Side-chain substitutions in a nanobody modelled against anhydro-N-acetylmuramic acid kinase

Target, from Mergibacter septicus: MNKRLLLLLEQLEATMQRLDIWQIDSPSFDALSSTQPFALDHLTATEWLQWIFIPKLRGLATQKQPLPSKIAVTPYLEEACKERDYLAELLPAVAAIETFLLSASNPEDEV

Starting nanobody: QVQLQESGGGLVQPGGSLRLSCAASGTGFSTHAMGWYRQAPGKERELVASIIGGGTIQYAESVEGRFTISRDNVKNTLYLQMNSLKPEDTAMYYCRDFLFDSWGQGTQVTVSS

Predicted starting complex, target first:
Amino acid sequence: MNKRLLLLLEQLEATMQRLDIWQIDSPSFDALSSTQPFALDHLTATEWLQWIFIPKLRGLATQKQPLPSKIAVTPYLEEACKERDYLAELLPAVAAIETFLLSASNPEDEV
Amino acid sequence: QVQLQESGGGLVQPGGSLRLSCAASGTGFSTHAMGWYRQAPGKERELVASIIGGGTIQYAESVEGRFTISRDNVKNTLYLQMNSLKPEDTAMYYCRDFLFDSWGQGTQVTVSS
Repeated sequence: MNKRLLLLLEQLEATMQRLDIWQIDSPSFDALSSTQPFALDHLTATEWLQWIFIPKLRGLATQKQPLPSKIAVTPYLEEACKERDYLAELLPAVAAIETFLLSASNPEDEV
Repeated sequence: QVQLQESGGGLVQPGGSLRLSCAASGTGFSTHAMGWYRQAPGKERELVASIIGGGTIQYAESVEGRFTISRDNVKNTLYLQMNSLKPEDTAMYYCRDFLFDSWGQGTQVTVSS
């Protein structure tokens, strides 16, 4: 299952590069100083995906750590990027990851 | 849920050194997308050092050259090496996981003559 997540993360990265929303330069230190969830007052949603979300999940998968189950990223993207042309192509790539994480962590299947 | 635990704080004289550690007691910890913050009494919590995607490391200007953030991926531990400590560095120090927005209880660093 970690191989599936890594593939989905690679596909998300490739999608962001194709849409020209993958940055070369990292966010500023001030942008990272936020104590708010998603750094809502300093980072854009696509910056959060590139610099926080993708690297953290890739790290968990490669270090064979248990994967998170409660990440509701698509509602955040829909609101933050609702007027962007790229949302229609970005959202499915993120949703695939969210669906994978949720299906792997269904607590009813563990009983 | 990631549960973070800081350690390594203490009382030191100016010019001294301390090494802080951050480790998880729960599941889902990785040393990617992590940061160290500090909070002095009566002040807001401030970012001191961070590691984000691509291995990018950034420091607050007030600590650059004196503090070093690092990670040990085998032990799954984040570190903050603090050298040339000043009274102004006195604060509660916290590690933070940027994805889960998780904080530890903190470890106190006190620098006084």

The site comprised a helical face of the target, from W48 to L60, a neighbouring stretch from S26 to P37, and loop residues between Q63 and I71. The nanobody met it with all three complementarity-determining regions (CDRs) and part of its framework. Residues are numbered sequentially along each chain, not by an antibody scheme. All structures and changes in binding were computed, and none was checked by measurement. Each round altered the parent sequence, meaning the best nanobody found up to that point.

1. The first substitution was L to W at position 99, in CDR3, where leucine lay against target W48, F53, K56 and I71. Interaction with the target was predicted to be disfavoured, and the parent was kept. Tryptophan reached target L57 but lost W48 and I71, while binder S30 and H32 lost their backbone hydrogen bonds to K56. The large ring probably fitted poorly and displaced CDR1.

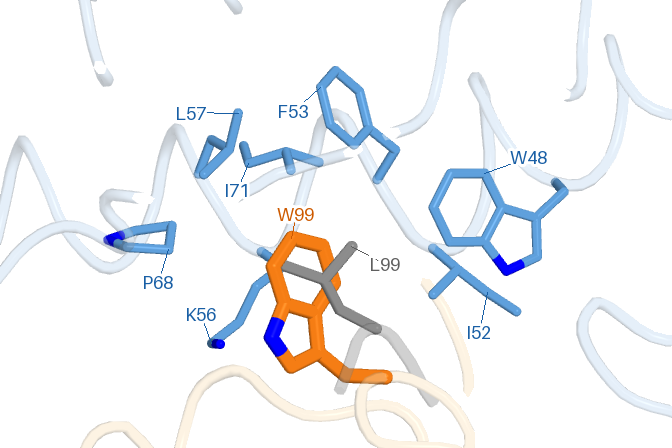
L to W at position 99 beside target W48, F53, K56 and L57, with the old side chain gray, the new one orange and target residues blue. These views use one predicted model apiece and draw its polar contacts as dashes; the discussion ignores those that don't recur across predictions.

2. A to S at position 33 altered a CDR1 residue that rested on target I52 and K56. The prediction was a probable improvement, and this variant became the parent sequence. Serine kept that packing and added a hydrogen bond to the backbone of target I52. Its hydroxyl apparently supplied a polar partner while adding little bulk.

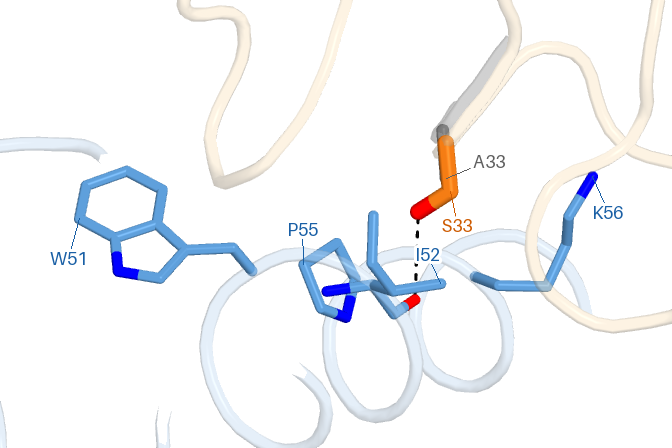
A to S at position 33, with target I52 and K56.

3. This round combined H to Y at position 32, S to G at 33, G to D at 54 and Q to N at 58. In CDR1, H32 had met target P55, K56 and G59, and S33 target I52 and K56. In CDR2, G54 had no stable contact, while Q58 engaged target P27 and F29. Binding was predicted to be far poorer, and the parent stood. No reliable bound arrangement emerged, and no single substitution could be blamed.

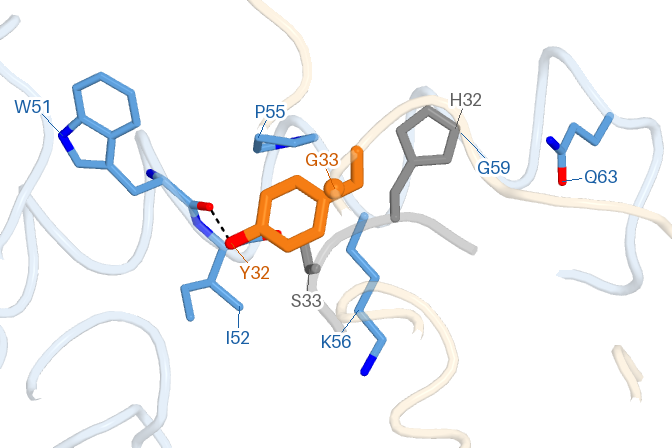
H to Y at position 32 and S to G at 33, near target I52, P55, K56 and G59.

4. S to D at position 33 replaced the serine that hydrogen-bonded to the backbone of target I52. Predicted engagement was greatly reduced, so serine stayed. Aspartate still touched target I52 and K56, but bonded to the backbone of K56 instead and formed no salt bridge. Burying a charge where small, neutral residues had fitted was probably costly.

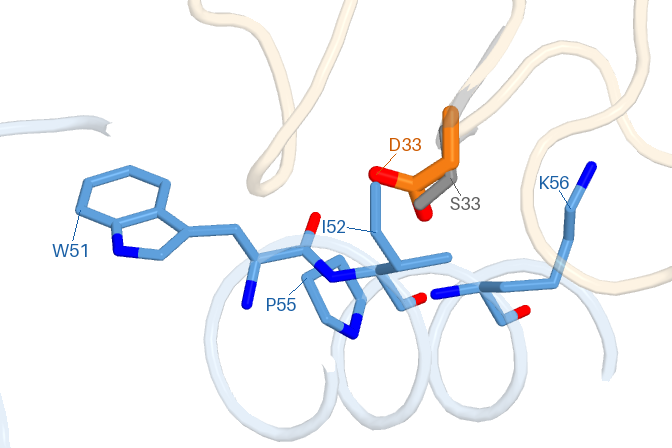
S to D at position 33, with target I52, P55 and K56.

5. T to I at position 56 concerned a CDR2 residue that only grazed target S26 and W51. The nanobody was essentially unchanged in predicted binding, and the parent was retained. Isoleucine sat more fully against both residues, although binder F98 lost contact with target L32. Extra packing at this edge seemed to be worth little.

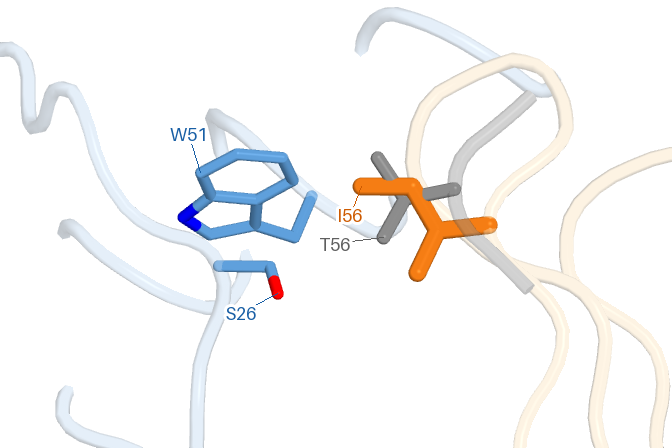
T to I at position 56, beside target S26 and W51.

6. R to E at position 96 reversed the charge of a CDR3 residue that lay on target T35 and hydrogen-bonded to the backbone of S34 and T35. Interaction was predicted to be strongly disfavoured, and arginine was kept. The variant could not be placed with confidence. Glutamate is shorter and cannot donate hydrogen bonds to backbone carbonyls, so it probably left this loop unanchored.

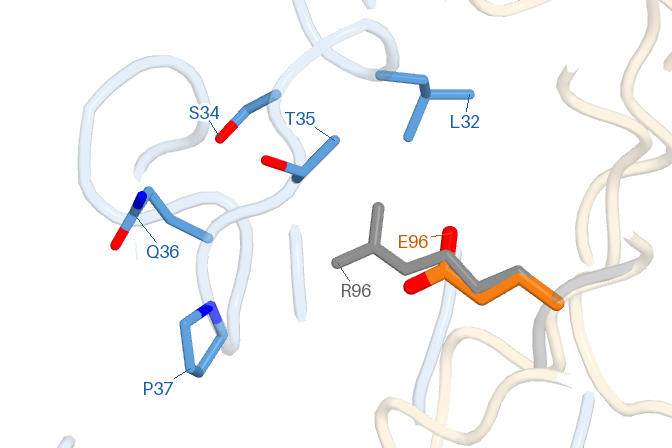
R to E at position 96, laid onto the parent's pose beside target S34, T35 and Q36.

7. D to S at position 97, in CDR3, replaced the aspartate that formed a salt bridge with target K56. The model indicated a large impairment, and the parent stood. Serine still hydrogen-bonded to K56, and other contacts appeared nearby, but a neutral hydroxyl seemed a poor substitute for a charge opposite this lysine.

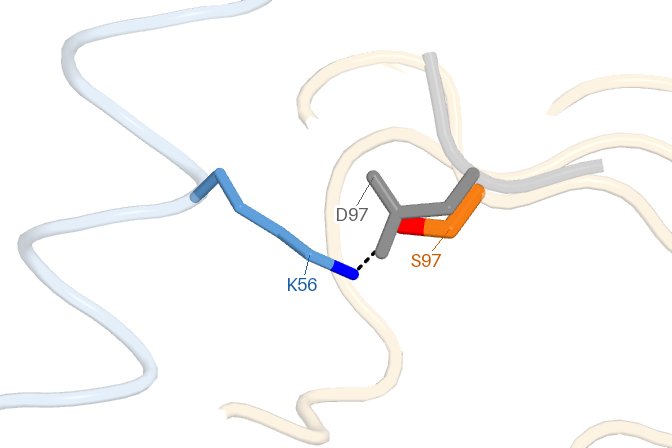
D to S at position 97, facing target K56.

8. S to D at position 30, I to K at 52, Y to F at 59 and L to V at 99 were made together. Binder S30 had met target K56 and L60; binder I52, target P27, L32, W51 and I52. Y59 had brushed target F29, and L99 occupied the patch around W48 and F53. Binding was expected to be much poorer, and all four were discarded. No dependable pose was found. Lysine among nonpolar neighbours was a plausible cause, but was not tested alone.

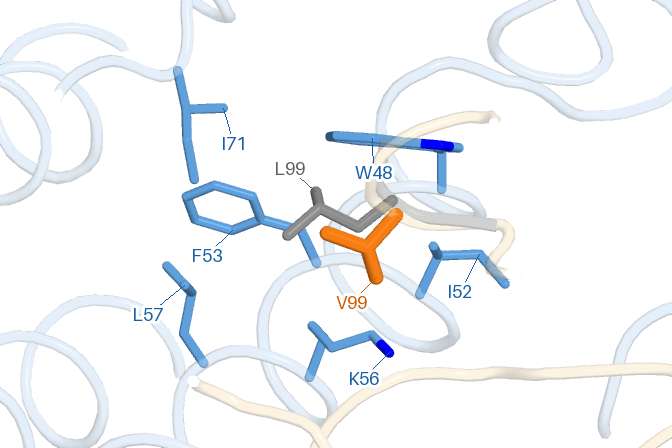
L to V at position 99, laid onto the parent's pose near target W48, F53, K56 and I71.

9. I to F at position 52 enlarged the CDR2 side chain seated among target P27, L32, W51 and I52. Computed engagement was reduced, and isoleucine remained. Phenylalanine reached target S26 but lost target I52, and binder H32 left G59. The ring was probably too bulky to settle in the same place.

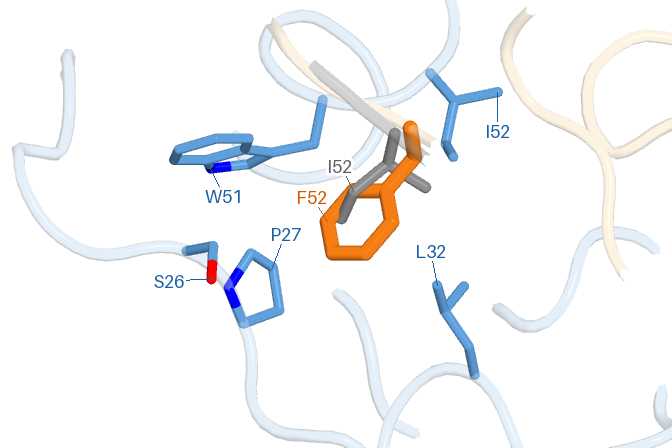
I to F at position 52, among target S26, P27, L32, W51 and I52.

10. D to F at position 101 changed a CDR3 residue in only slight contact with target T35, Q36 and P37. The variant was severely impaired in predicted binding and was dropped. Phenylalanine merely skimmed P37. Such marginal contacts did not explain the size of the loss.

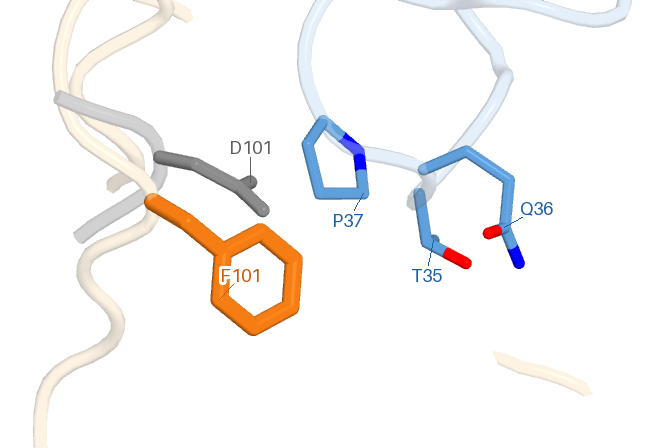
D to F at position 101, near target T35, Q36 and P37.

11. G to Q at position 53 added a side chain where the CDR2 backbone hydrogen-bonded to the backbone of target W51. Interaction was predicted to be heavily disfavoured, so glycine was kept. Glutamine lay against target W51 and P55, but the backbone bond disappeared, as did the contact between binder I52 and target I52. The side chain probably prevented the close approach that glycine allowed.

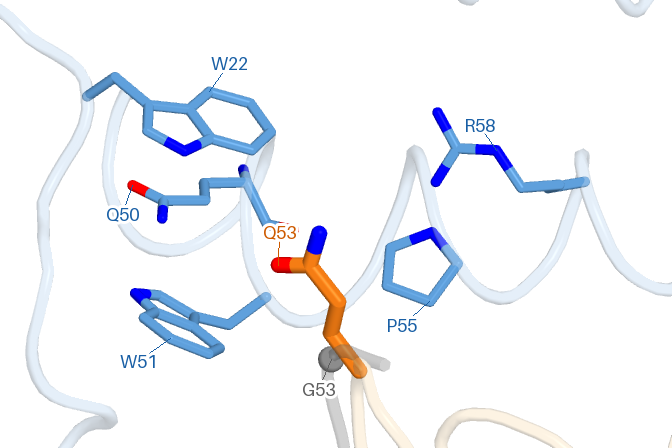
G to Q at position 53, with target W51 and P55.

12. This round joined T to V at position 31, T to I at 56, Q to K at 58 and F to L at 98. Binder T31 had no persistent contact, and T56 skirted target S26 and W51. Q58 had bonded to the target P27 backbone and touched F29, while F98 lay on target L32 and I52. The set was a predicted improvement and became the parent sequence. K58 kept the P27 bond, added one to target S26 and rested on L32. I56 packed against target S26 and W51, L98 retained target I52, and V31 remained free. The new lysine bond may have helped, but only I56 had been tried alone, with no clear effect.

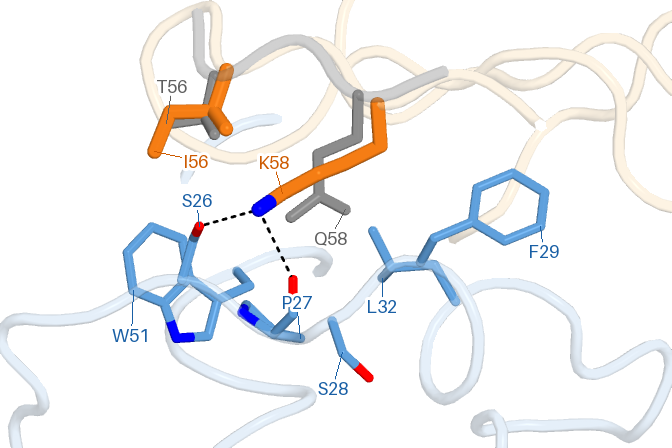
Q to K at position 58 and T to I at 56, with target S26, P27, F29, L32 and W51.

13. L to N at position 99 replaced the leucine that now contacted target W48, F53, K56 and L57. Binding was predicted to be far poorer, and the parent was unchanged. No convincing pose was obtained. Asparagine is close to leucine in size, which suggested that its polar amide was unsuited to this largely hydrophobic patch.

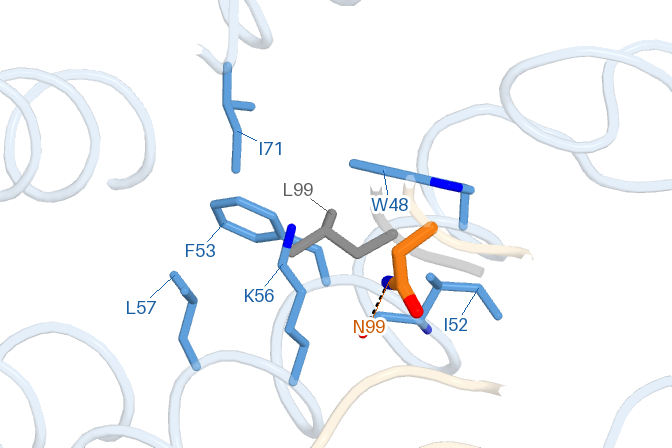
L to N at position 99, near target W48, F53, K56 and L57.

14. L to V at position 99 shortened the same side chain, again starting from its contacts with target W48, F53, K56 and L57. Modelled engagement improved, and valine entered the parent sequence. It exchanged target L57 for I52, while binder F100 gained target L60 and D101 gained P37. A compact hydrophobic residue probably let CDR3 sit more snugly. The result also suggested that valine had not caused the loss in round 8, although the background differed.

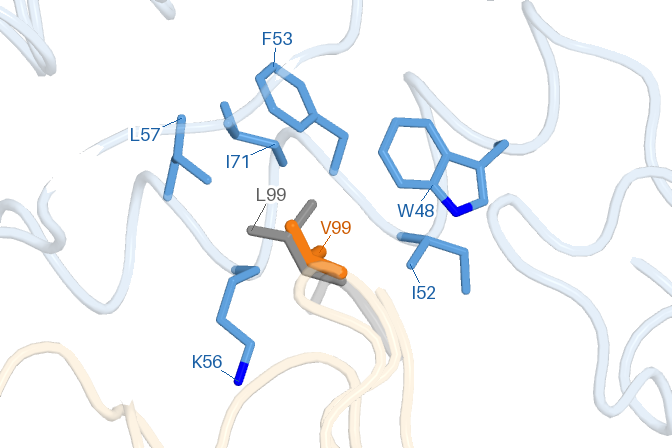
L to V at position 99, with target W48, I52, F53 and K56.

15. S to Q at position 30 lengthened a CDR1 residue that touched target L60 and hydrogen-bonded to K56, both through its own backbone and to that of the lysine. The variant was impaired in predicted binding, and serine stayed. Glutamine gained target G59, but binder residues 30 and 33 both lost their bonds to the K56 backbone. The longer side chain probably loosened this close-fitting network.

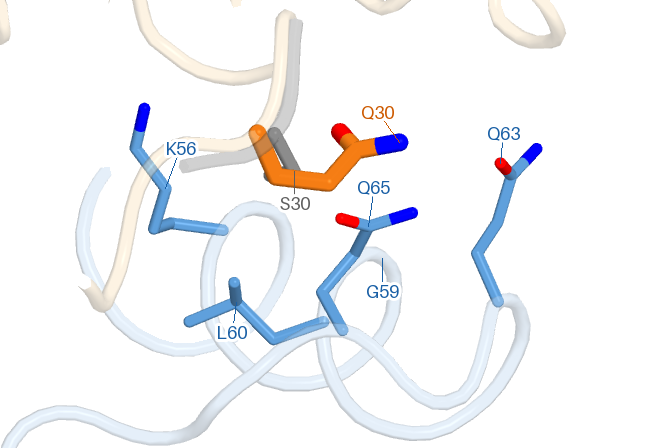
S to Q at position 30, beside target K56, G59 and L60.

16. I to V at position 52 trimmed the side chain lying on target P27, L32, W51 and I52. Interaction was predicted to be about the same, and the parent was kept. Valine lost target P27 and W51 but retained L32 and I52. Since phenylalanine had lost target I52 and fared worse, the retained contacts were probably the more important ones.

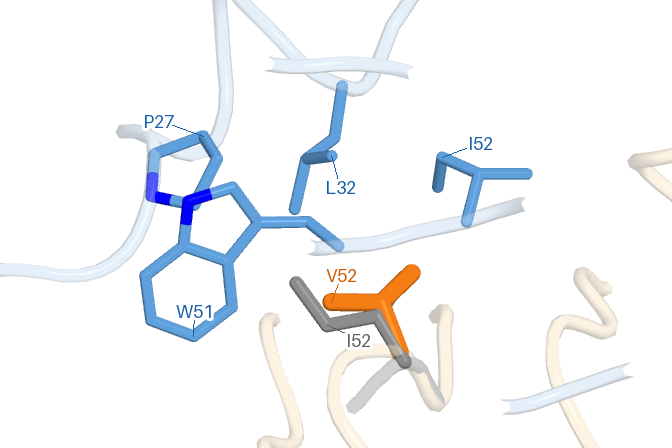
I to V at position 52, among target P27, L32, W51 and I52.

The best design was that of round 14, carrying V31, S33, I56, K58, L98 and V99. Its interface was modelled with confidence, and it was predicted to bind far better than the starting nanobody.

Final nanobody: QVQLQESGGGLVQPGGSLRLSCAASGTGFSVHSMGWYRQAPGKERELVASIIGGGIIKYAESVEGRFTISRDNVKNTLYLQMNSLKPEDTAMYYCRDLVFDSWGQGTQVTVSS

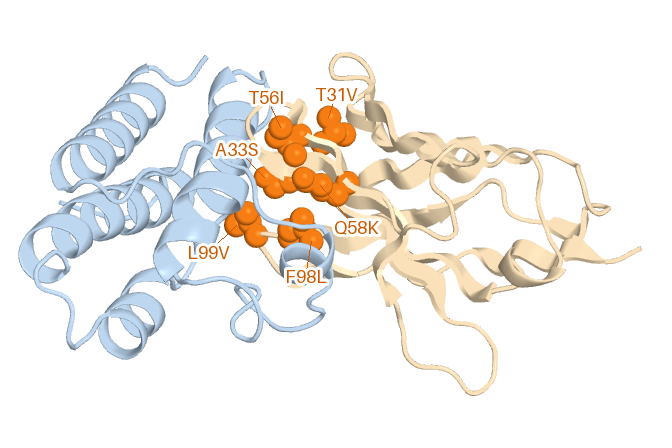
The final complex, with the target pale blue, the nanobody pale orange and side chains that differ from the start as orange spheres.

Overall, the predictions favoured a close fit against the target's helical face. Target K56 was central, pairing with aspartate at binder position 97 and hydrogen-bonding to CDR1, where small, neutral serines were preferred at 30 and 33. The patch around target W48 and F53 favoured a compact hydrophobic residue at 99, best of all valine, while target L32 and I52 suited isoleucine or valine at binder position 52. Glycine at 53 allowed backbone pairing with target W51, and arginine at 96 held the S34 to Q36 loop. Lysine at 58 reached target S26 and P27, though its own contribution was not isolated, and aspartate at 101 was worth keeping for unclear reasons. The predictions argued against large rings at 52, 99 and 101, longer side chains at 30 and 53, an acid at 33, a polar residue at 99, and giving up the existing charges at 96 and 97.